Mutating a nanobody against an ArnR1-like winged helix-turn-helix protein

The target was an ArnR1-like winged helix-turn-helix domain-containing protein from the TACK group, possibly just one domain of it: MEPLRSKRTPYEIVWQILDYCRKPRKLTQIIQACNLNTSRAKKYLELLISKEMLSKNEEKYKTTKKGLNYLNLMQEVYQALFS

The starting binder was this nanobody, numbered sequentially along its chain: QVQLQESGGGLVQAGGSLRVSCAASGRGSRFFAMAWFRQAPGKEREFLAAMSLLGSTDYGDSVRGRFTISRDYAKNSVDLQLDGLRPEDTAVYYCAASRSPVGYRVPEAYDYWGQGTQVTVSS

Backbone model:
């Protein structure tokens, strides 16, 4: 049985990946840092690339300007809710 | 600036329990994910537990089931309950905080660090 409050939401995982990839990161680094498995990580990475929030170059993933704008928007939402 | 202060370390017998606490202060610190790492002499820092701002948790494999992370939003603090302690748990325990509201398993993702608190487990 999974704990009631231990799971990350998909929005938290997206946030983790975009923030961690401000510097270029390999898949194995993302899996380790964000506590994912390969299958889950690839699904999020494919989504973020399809939305142009992440780019892949030479097996490394880096957050795009659009991805950084997404992070800034989420920070504003959180500040409004928790300030 | 943001400051982290650990407390609660000490000497305890094997099989015993201890609670370490980390208080955060400074601008923006209430939005941080907070985590615990430890480091024994000659070893790399080891991830123990992290708690996101919204309450999701993650635990290192070596401590899963023995350690419990909790957050006190009123005190802006994060505690780690250490149960079933063993001599190999002897280390300096470090609190870390990320400006992201989500925690990570790697030390380089954290922006702020406390000075550490020593936990020593005797056999």

All structures and binding effects described here were predicted by computer, and none was measured in a laboratory.

The first step changed the binder's Phe31 to Leu in CDR1 and Leu54 to Phe in CDR2. Both had touched target Tyr78, with Phe31 also meeting Gln79 and Leu54 meeting Phe82. The predicted effect on binding was favorable, and this became the working design. Leu31 lay against target Gln79 and Phe82, while Phe54 reached Glu12, Trp15 and Tyr78. The new ring may have covered this aromatic surface better, although the two mutations share the credit.

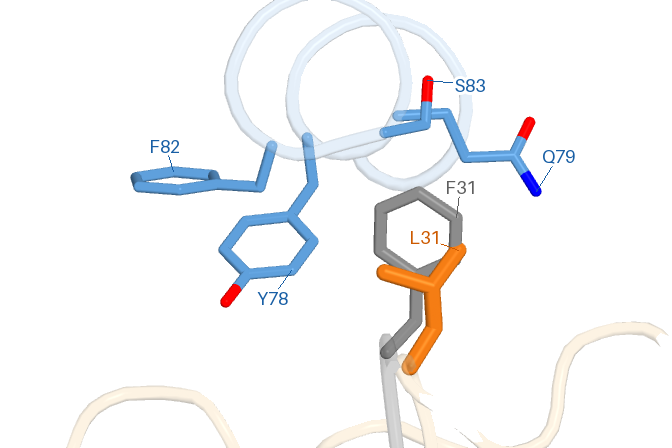
Phe31 to Leu near target Tyr78, Gln79, Phe82 and Ser83, with the old side chain gray, the new one orange and target residues blue. These views use one predicted model apiece and draw its polar contacts as dashes; the discussion ignores those that don't recur across predictions.

Step two changed Leu53 to Phe in CDR2 and Tyr104 to Phe in CDR3. Leu53 now had no lasting contact, while Tyr104 touched target Gln16, Tyr20, Ala33 and Cys34 and hydrogen-bonded to the Gln16 backbone. With both in place, predicted binding rose, and both were kept. Phe53 met target Tyr78 and Phe82, and Phe104 rested on Gln16, Asp19, Tyr20 and Cys34. Added nonpolar contact perhaps outweighed the lost hydrogen bond.

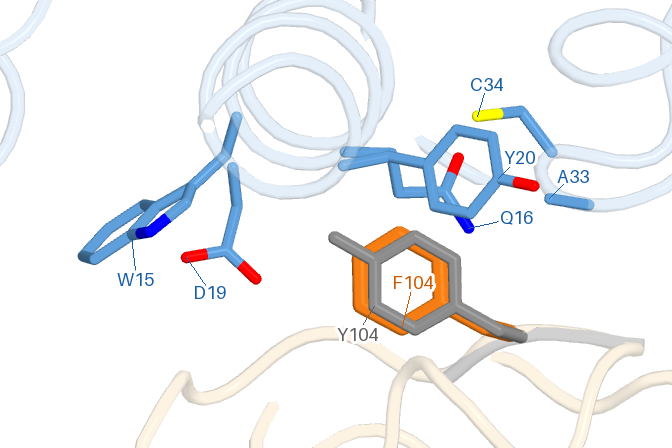
Tyr104 to Phe among target Trp15, Gln16, Asp19, Tyr20, Ala33 and Cys34.

Step three changed Ser100 to Tyr and Phe104 to Val, both in CDR3. Ser100 had only grazed target Trp15 and Asp19, whereas Phe104 spanned Gln16, Asp19, Tyr20 and Cys34. This variant was expected to bind far more loosely and was dropped. Tyr100 reached target Asp19 and Gln75, but Val104 lost Asp19 and Tyr20. Valine may have been too short, or the tyrosine may have shifted the loop.

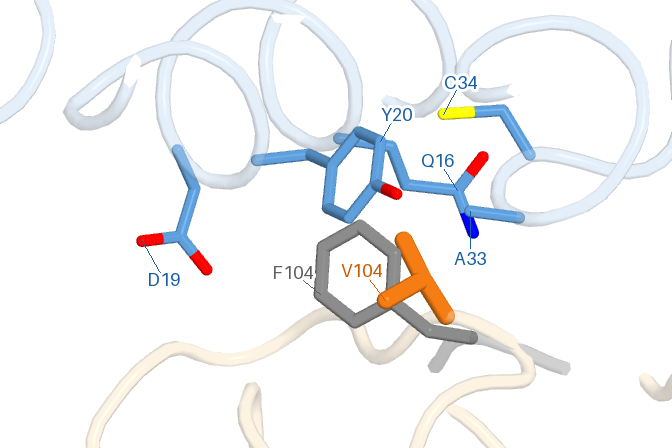
Phe104 to Val beside target Gln16, Asp19, Tyr20, Ala33 and Cys34.

Step four returned Phe54 to Leu and Phe104 to Tyr. The first ring had lain on target Glu12 and Tyr78, the second on Gln16, Asp19, Tyr20 and Cys34. The computed effect was unfavorable, so both phenylalanines stayed. Leu54 traded target Glu12 for Phe82, and Tyr104 hydrogen-bonded to Asp19 and the Gln16 backbone. Such bonds replace bonds to water, and may have gained too little to offset losing the ring at 54.

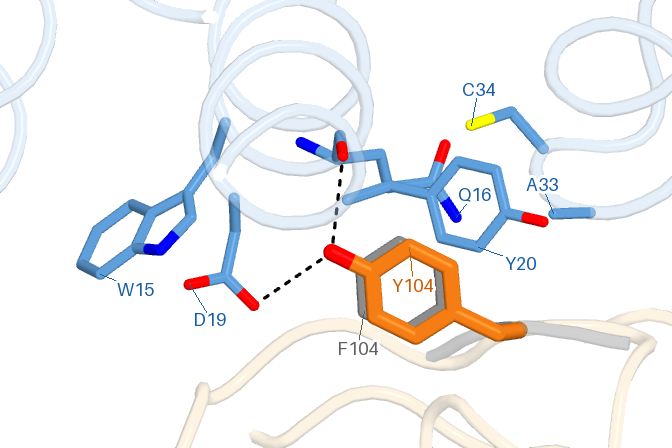
Phe104 to Tyr among target Trp15, Gln16, Asp19, Tyr20, Ala33 and Cys34.

Step five changed only Gly103 to Trp. This CDR3 glycine had made a backbone hydrogen bond to target Gln16. Modelled binding rose, and Trp103 joined the working design. It preserved that bond and packed against target Arg8 and Asn35, although binder Leu31 and Phe53 lost touch with Tyr78. The broad indole ring probably covered surface that glycine had left bare, and such rings sit well against arginine.

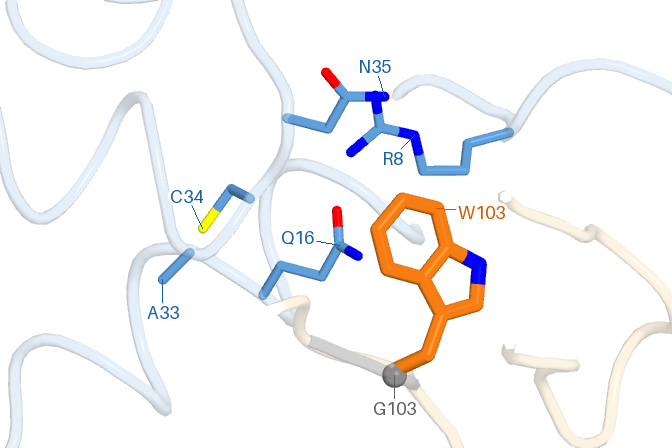
Gly103 to Trp near target Arg8, Gln16, Ala33, Cys34 and Asn35.

Step six changed Phe54 to Arg and, in CDR3, Arg105 to Thr. Phe54 had covered target Glu12, Trp15 and Tyr78. Arg105 had touched target Ala33 and Asn35, with a backbone-to-backbone hydrogen bond to Ala33. The variant was predicted to bind about as before and was not adopted. Arg54 formed a salt bridge with target Glu12, while Thr105 kept the Ala33 bond and added one to the Gln32 backbone. Polar gains may have balanced lost packing.

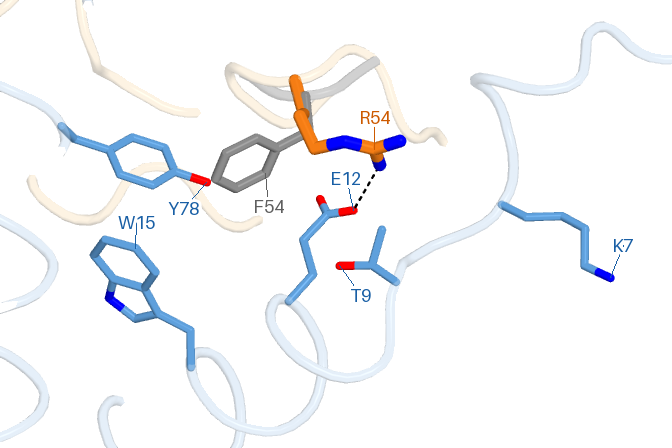
Phe54 to Arg near target Lys7, Thr9, Glu12, Trp15 and Tyr78.

Step seven changed Leu31, which touched target Gln79 and Phe82, to His, and Ser100, now hydrogen-bonded to target Trp15, to Ala. The predicted effect was essentially nil, and the working design stood. His31 lay against target Phe82 and Ser83, while Ala100 only brushed Trp15 and Asp19. This suggested that the serine's hydrogen bond contributed little.

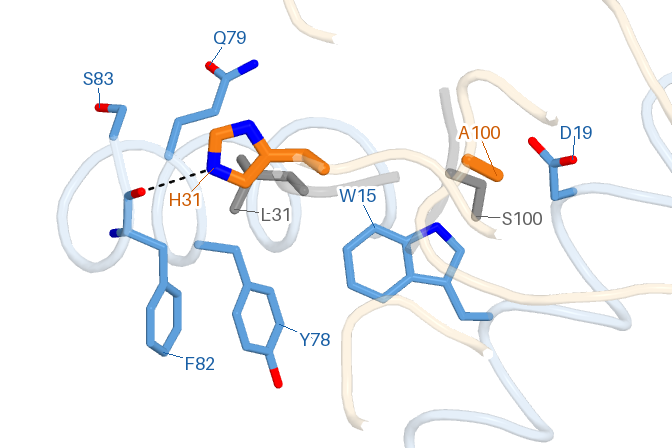
Leu31 to His and Ser100 to Ala, with target Trp15, Asp19, Tyr78, Gln79, Phe82 and Ser83.

Step eight changed Ser52 to Ile in CDR2 and Ser100 to Gly. The serines had hydrogen-bonded to target Glu12 and Trp15, respectively. Predicted binding fell sharply, and neither mutation was kept. The binder could not be placed reliably, so no contacts could explain the loss. Isoleucine might have crowded the glutamate while denying it a partner, or glycine might have loosened CDR3.

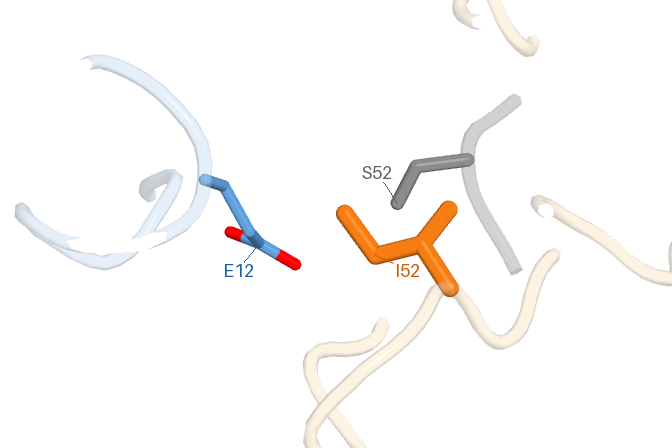
Ser52 to Ile beside target Glu12.

Step nine changed Thr57 to Ala, at a CDR2 position that had only skimmed target Ser6. The variant was expected to bind much as before and was set aside. Ala57 made a backbone-to-backbone hydrogen bond with target Ser6, as threonine had in the starting design, so the side chain probably mattered little.

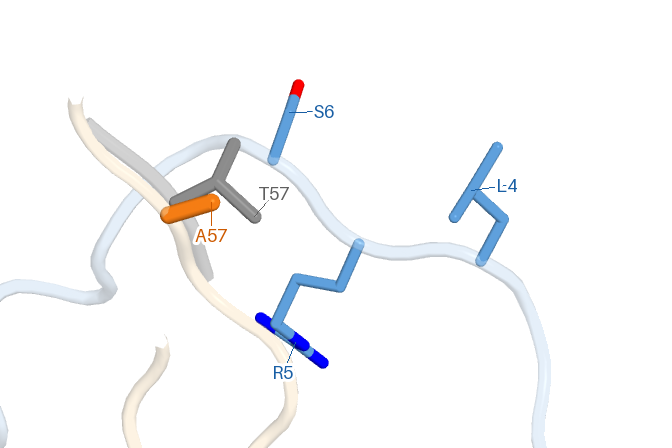
Thr57 to Ala near target Leu4, Arg5 and Ser6.

Step ten changed Leu31 to Ser and, in CDR3, Val102 to Ile. Leu31 had rested on target Gln79 and Phe82, and Val102 on Glu12, Trp15 and Gln16. The modelled effect was unfavorable, and the pair was discarded. Ser31 moved to target Tyr78, adding a backbone hydrogen bond, while Ile102 kept valine's partners. Losing cover on target Phe82 was one plausible cost, and a tighter squeeze at 102 another.

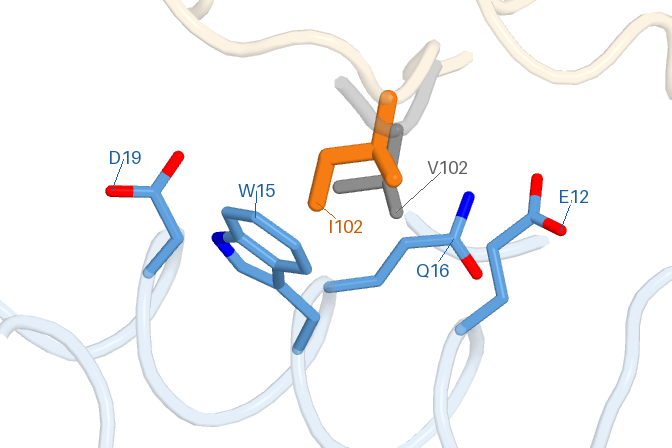
Val102 to Ile against target Glu12, Trp15, Gln16 and Asp19.

Step eleven changed Phe53 to Leu and, in CDR3, Val106 to Gly. Phe53 had touched target Phe82, and Val106 had sat against Tyr20, Gln32 and Ala33. Computed binding fell, so the working design remained. Leu53 touched target Tyr78 instead, and Gly106 made no persistent contact. Both mutations removed nonpolar bulk, probably leaving these patches less well covered.

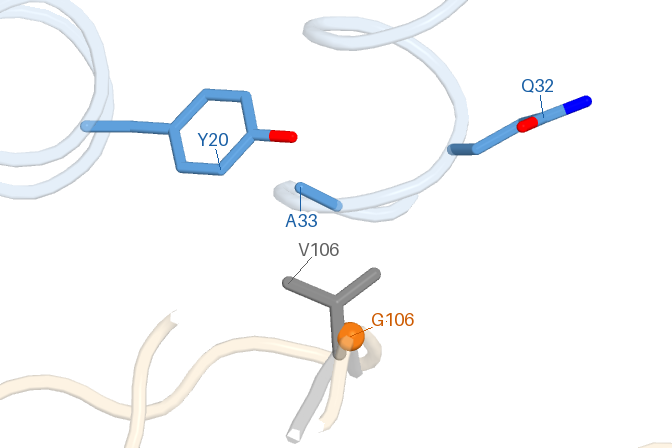
Val106 to Gly near target Tyr20, Gln32 and Ala33.

Step twelve changed Ser52 to Arg and Arg105 to Tyr. Ser52 had hydrogen-bonded to target Glu12, and Arg105 had held the Ala33 backbone and touched Asn35. The variant was predicted to bind more loosely and was dropped. Tyr105 kept the backbone bond and added target Arg8 and Cys34. Arg52 formed a salt bridge with target Glu12 and touched Tyr78, but binder Phe54 lost Glu12, Trp15 and Tyr78. The long arginine may have displaced that ring.

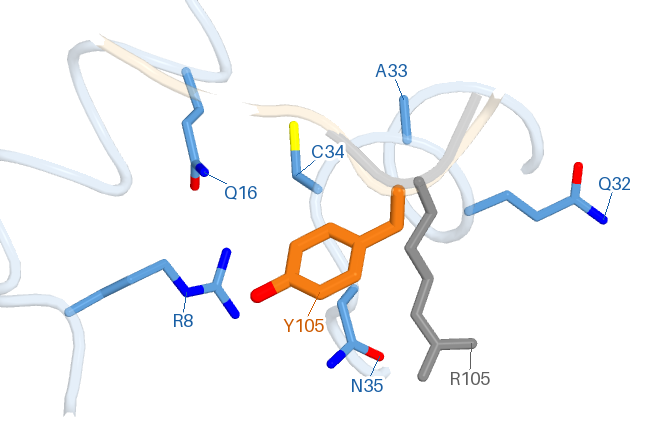
Arg105 to Tyr near target Arg8, Gln16, Gln32, Ala33, Cys34 and Asn35.

Step thirteen changed Asp58 to Tyr in CDR2 and Arg105 to Glu. Both had touched target Asn35, Asp58 through a hydrogen bond. The predicted effect was strongly unfavorable, and neither was carried forward. No trustworthy complex emerged, leaving the cause open. Tyrosine might have crowded target Asn35, and the charge reversal at 105 might also have hurt.

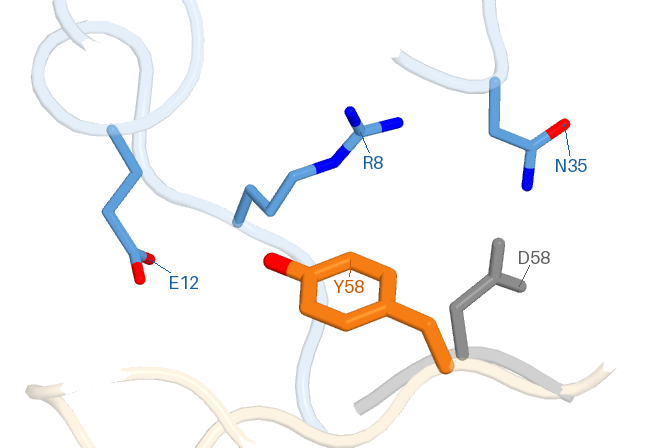
Asp58 to Tyr, laid onto the earlier design's pose, with target Arg8, Glu12 and Asn35.

Step fourteen changed Ser100 to Val and Val106 to Ile. Ser100 had bonded to target Trp15, and Val106 had met Tyr20, Gln32 and Ala33. Modelled binding fell steeply, and the pair was rejected. The binder's placement was too uncertain to reveal contacts. Both side chains grew only a little, so one of these sites may have had little room to spare.

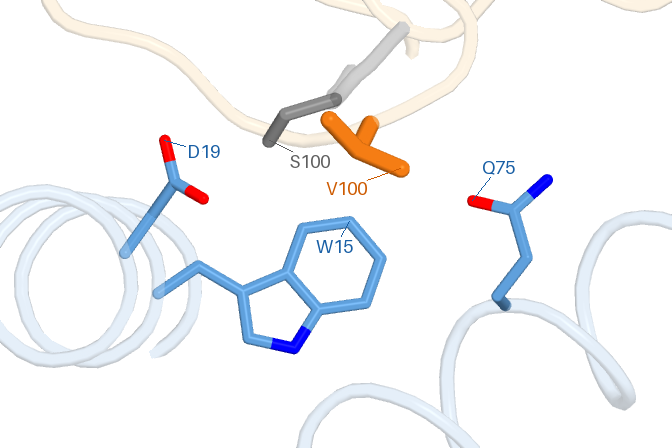
Ser100 to Val near target Trp15, Asp19 and Gln75.

Step fifteen changed Asp58 to Asn and Ser100 to Ala. The old residues had hydrogen-bonded to target Asn35 and Trp15, respectively. The variant was expected to bind about equally well and was not kept. Both bonds disappeared, though Asn58 still touched target Asn35 and Ala100 touched Asp19. Fit seemed to matter more here than either bond.

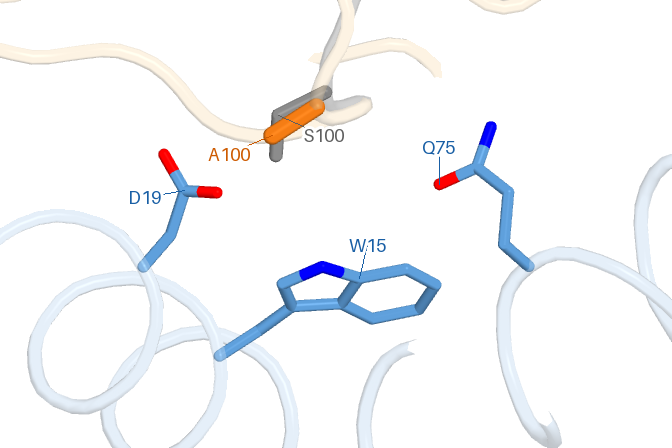
Ser100 to Ala near target Trp15, Asp19 and Gln75.

Step sixteen changed Gly55 to Asn, at a CDR2 position with no regular target contact. The computed effect was negligible, and glycine stayed. Asn55 gained a backbone hydrogen bond to target Ser6, but binder Arg64 came close to target Arg5. Repulsion between those positive charges may have cancelled a small gain.

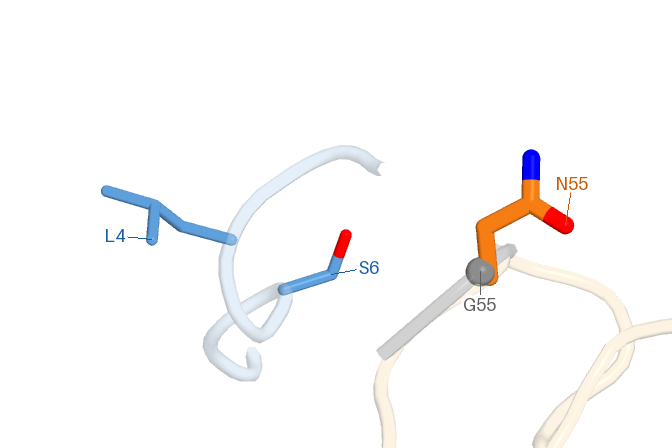
Gly55 to Asn near target Leu4 and Ser6.

Step seventeen changed Phe54, lying on target Glu12, Trp15 and Tyr78, to Trp. Predicted binding stayed about level, so phenylalanine remained. Trp54 touched the same residues, suggesting that the larger ring fitted but found no useful new surface.

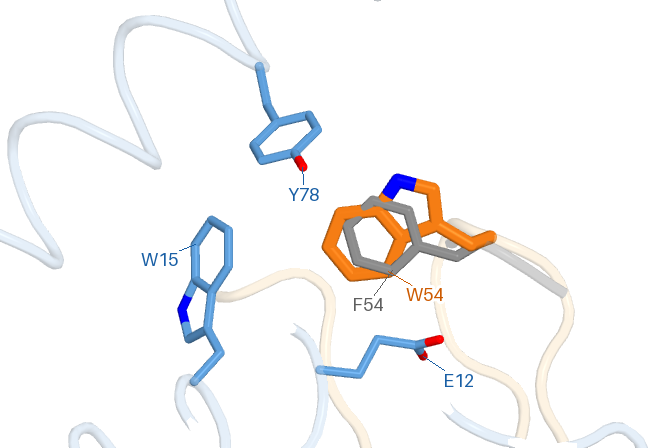
Phe54 to Trp against target Glu12, Trp15 and Tyr78.

Step eighteen changed Ser100 to Arg and Val102 to Tyr. Ser100 had bonded to target Trp15, and Val102 had packed on Glu12, Trp15 and Gln16. The variant was predicted to bind more loosely and was discarded. Arg100 formed a salt bridge with target Asp19 but approached the like-charged Arg22. Tyr102 left target Glu12 and hydrogen-bonded to Asp19. Binder Pro101 lost target Trp15, and Val106 lost Tyr20, so the added bulk may have unseated CDR3.

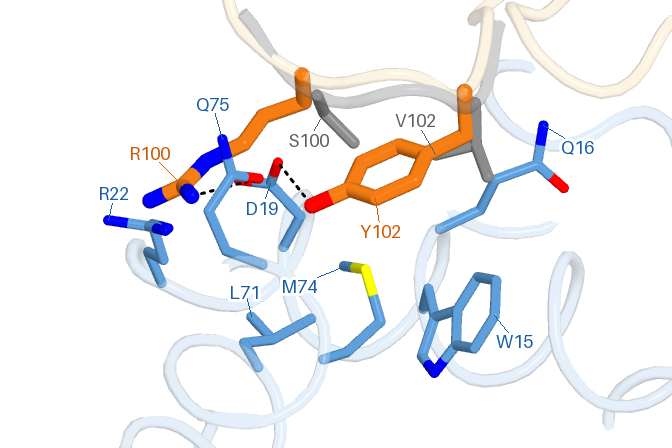
Val102 to Tyr and Ser100 to Arg, with target Trp15, Gln16, Asp19, Arg22, Leu71, Met74 and Gln75.

The best design overall came from step five and carried Leu31, Phe53, Phe54, Trp103 and Phe104. It had a confidently modelled interface and was predicted to bind far better than the starting nanobody.

Its sequence was: QVQLQESGGGLVQAGGSLRVSCAASGRGSRLFAMAWFRQAPGKEREFLAAMSFFGSTDYGDSVRGRFTISRDYAKNSVDLQLDGLRPEDTAVYYCAASRSPVWFRVPEAYDYWGQGTQVTVSS

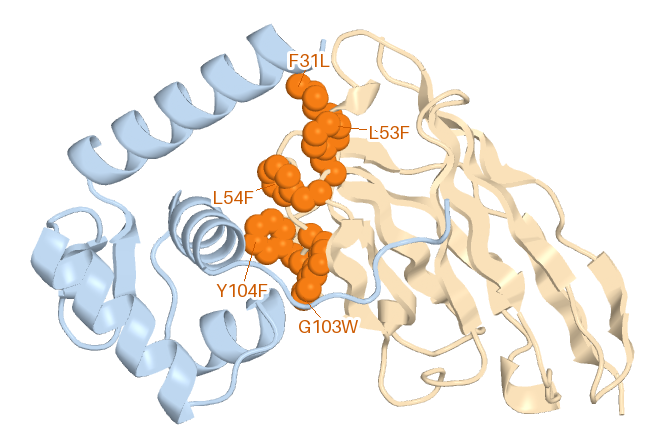
The whole final complex, with the target pale blue, the binder pale orange and side chains that differ from the start as orange spheres.

For this target, the predictions favor broad, largely nonpolar packing from CDR2 and CDR3. The clearest case is binder Trp103 against target Arg8 and Asn35, the only gain traced to a single mutation. Paired mutations support Phe53 and Leu31 on target Phe82, and Phe104 across Gln16, Asp19, Tyr20, Ala33 and Cys34. Binder position 54 suits Phe or Trp over target Glu12, Trp15 and Tyr78, though Arg was tolerated alongside Thr105.

Around these anchors, the predictions favor compact binder residues: Ser52 facing target Glu12, Asp or Asn at 58 facing Asn35, Ser or Ala at 100, and valines at 102 and 106. Backbone hydrogen bonds from binder 103 to target Gln16 and from 105 to Ala33 appear worth preserving.

The predictions argue against enlarging binder positions 52, 58, 100, 102 or 106, shrinking 104, or placing glycine at 100 or 106, although each warning comes from paired mutations. No variant that added a salt bridge improved predicted binding, so a new charge pair seems a poor reason to disturb good packing.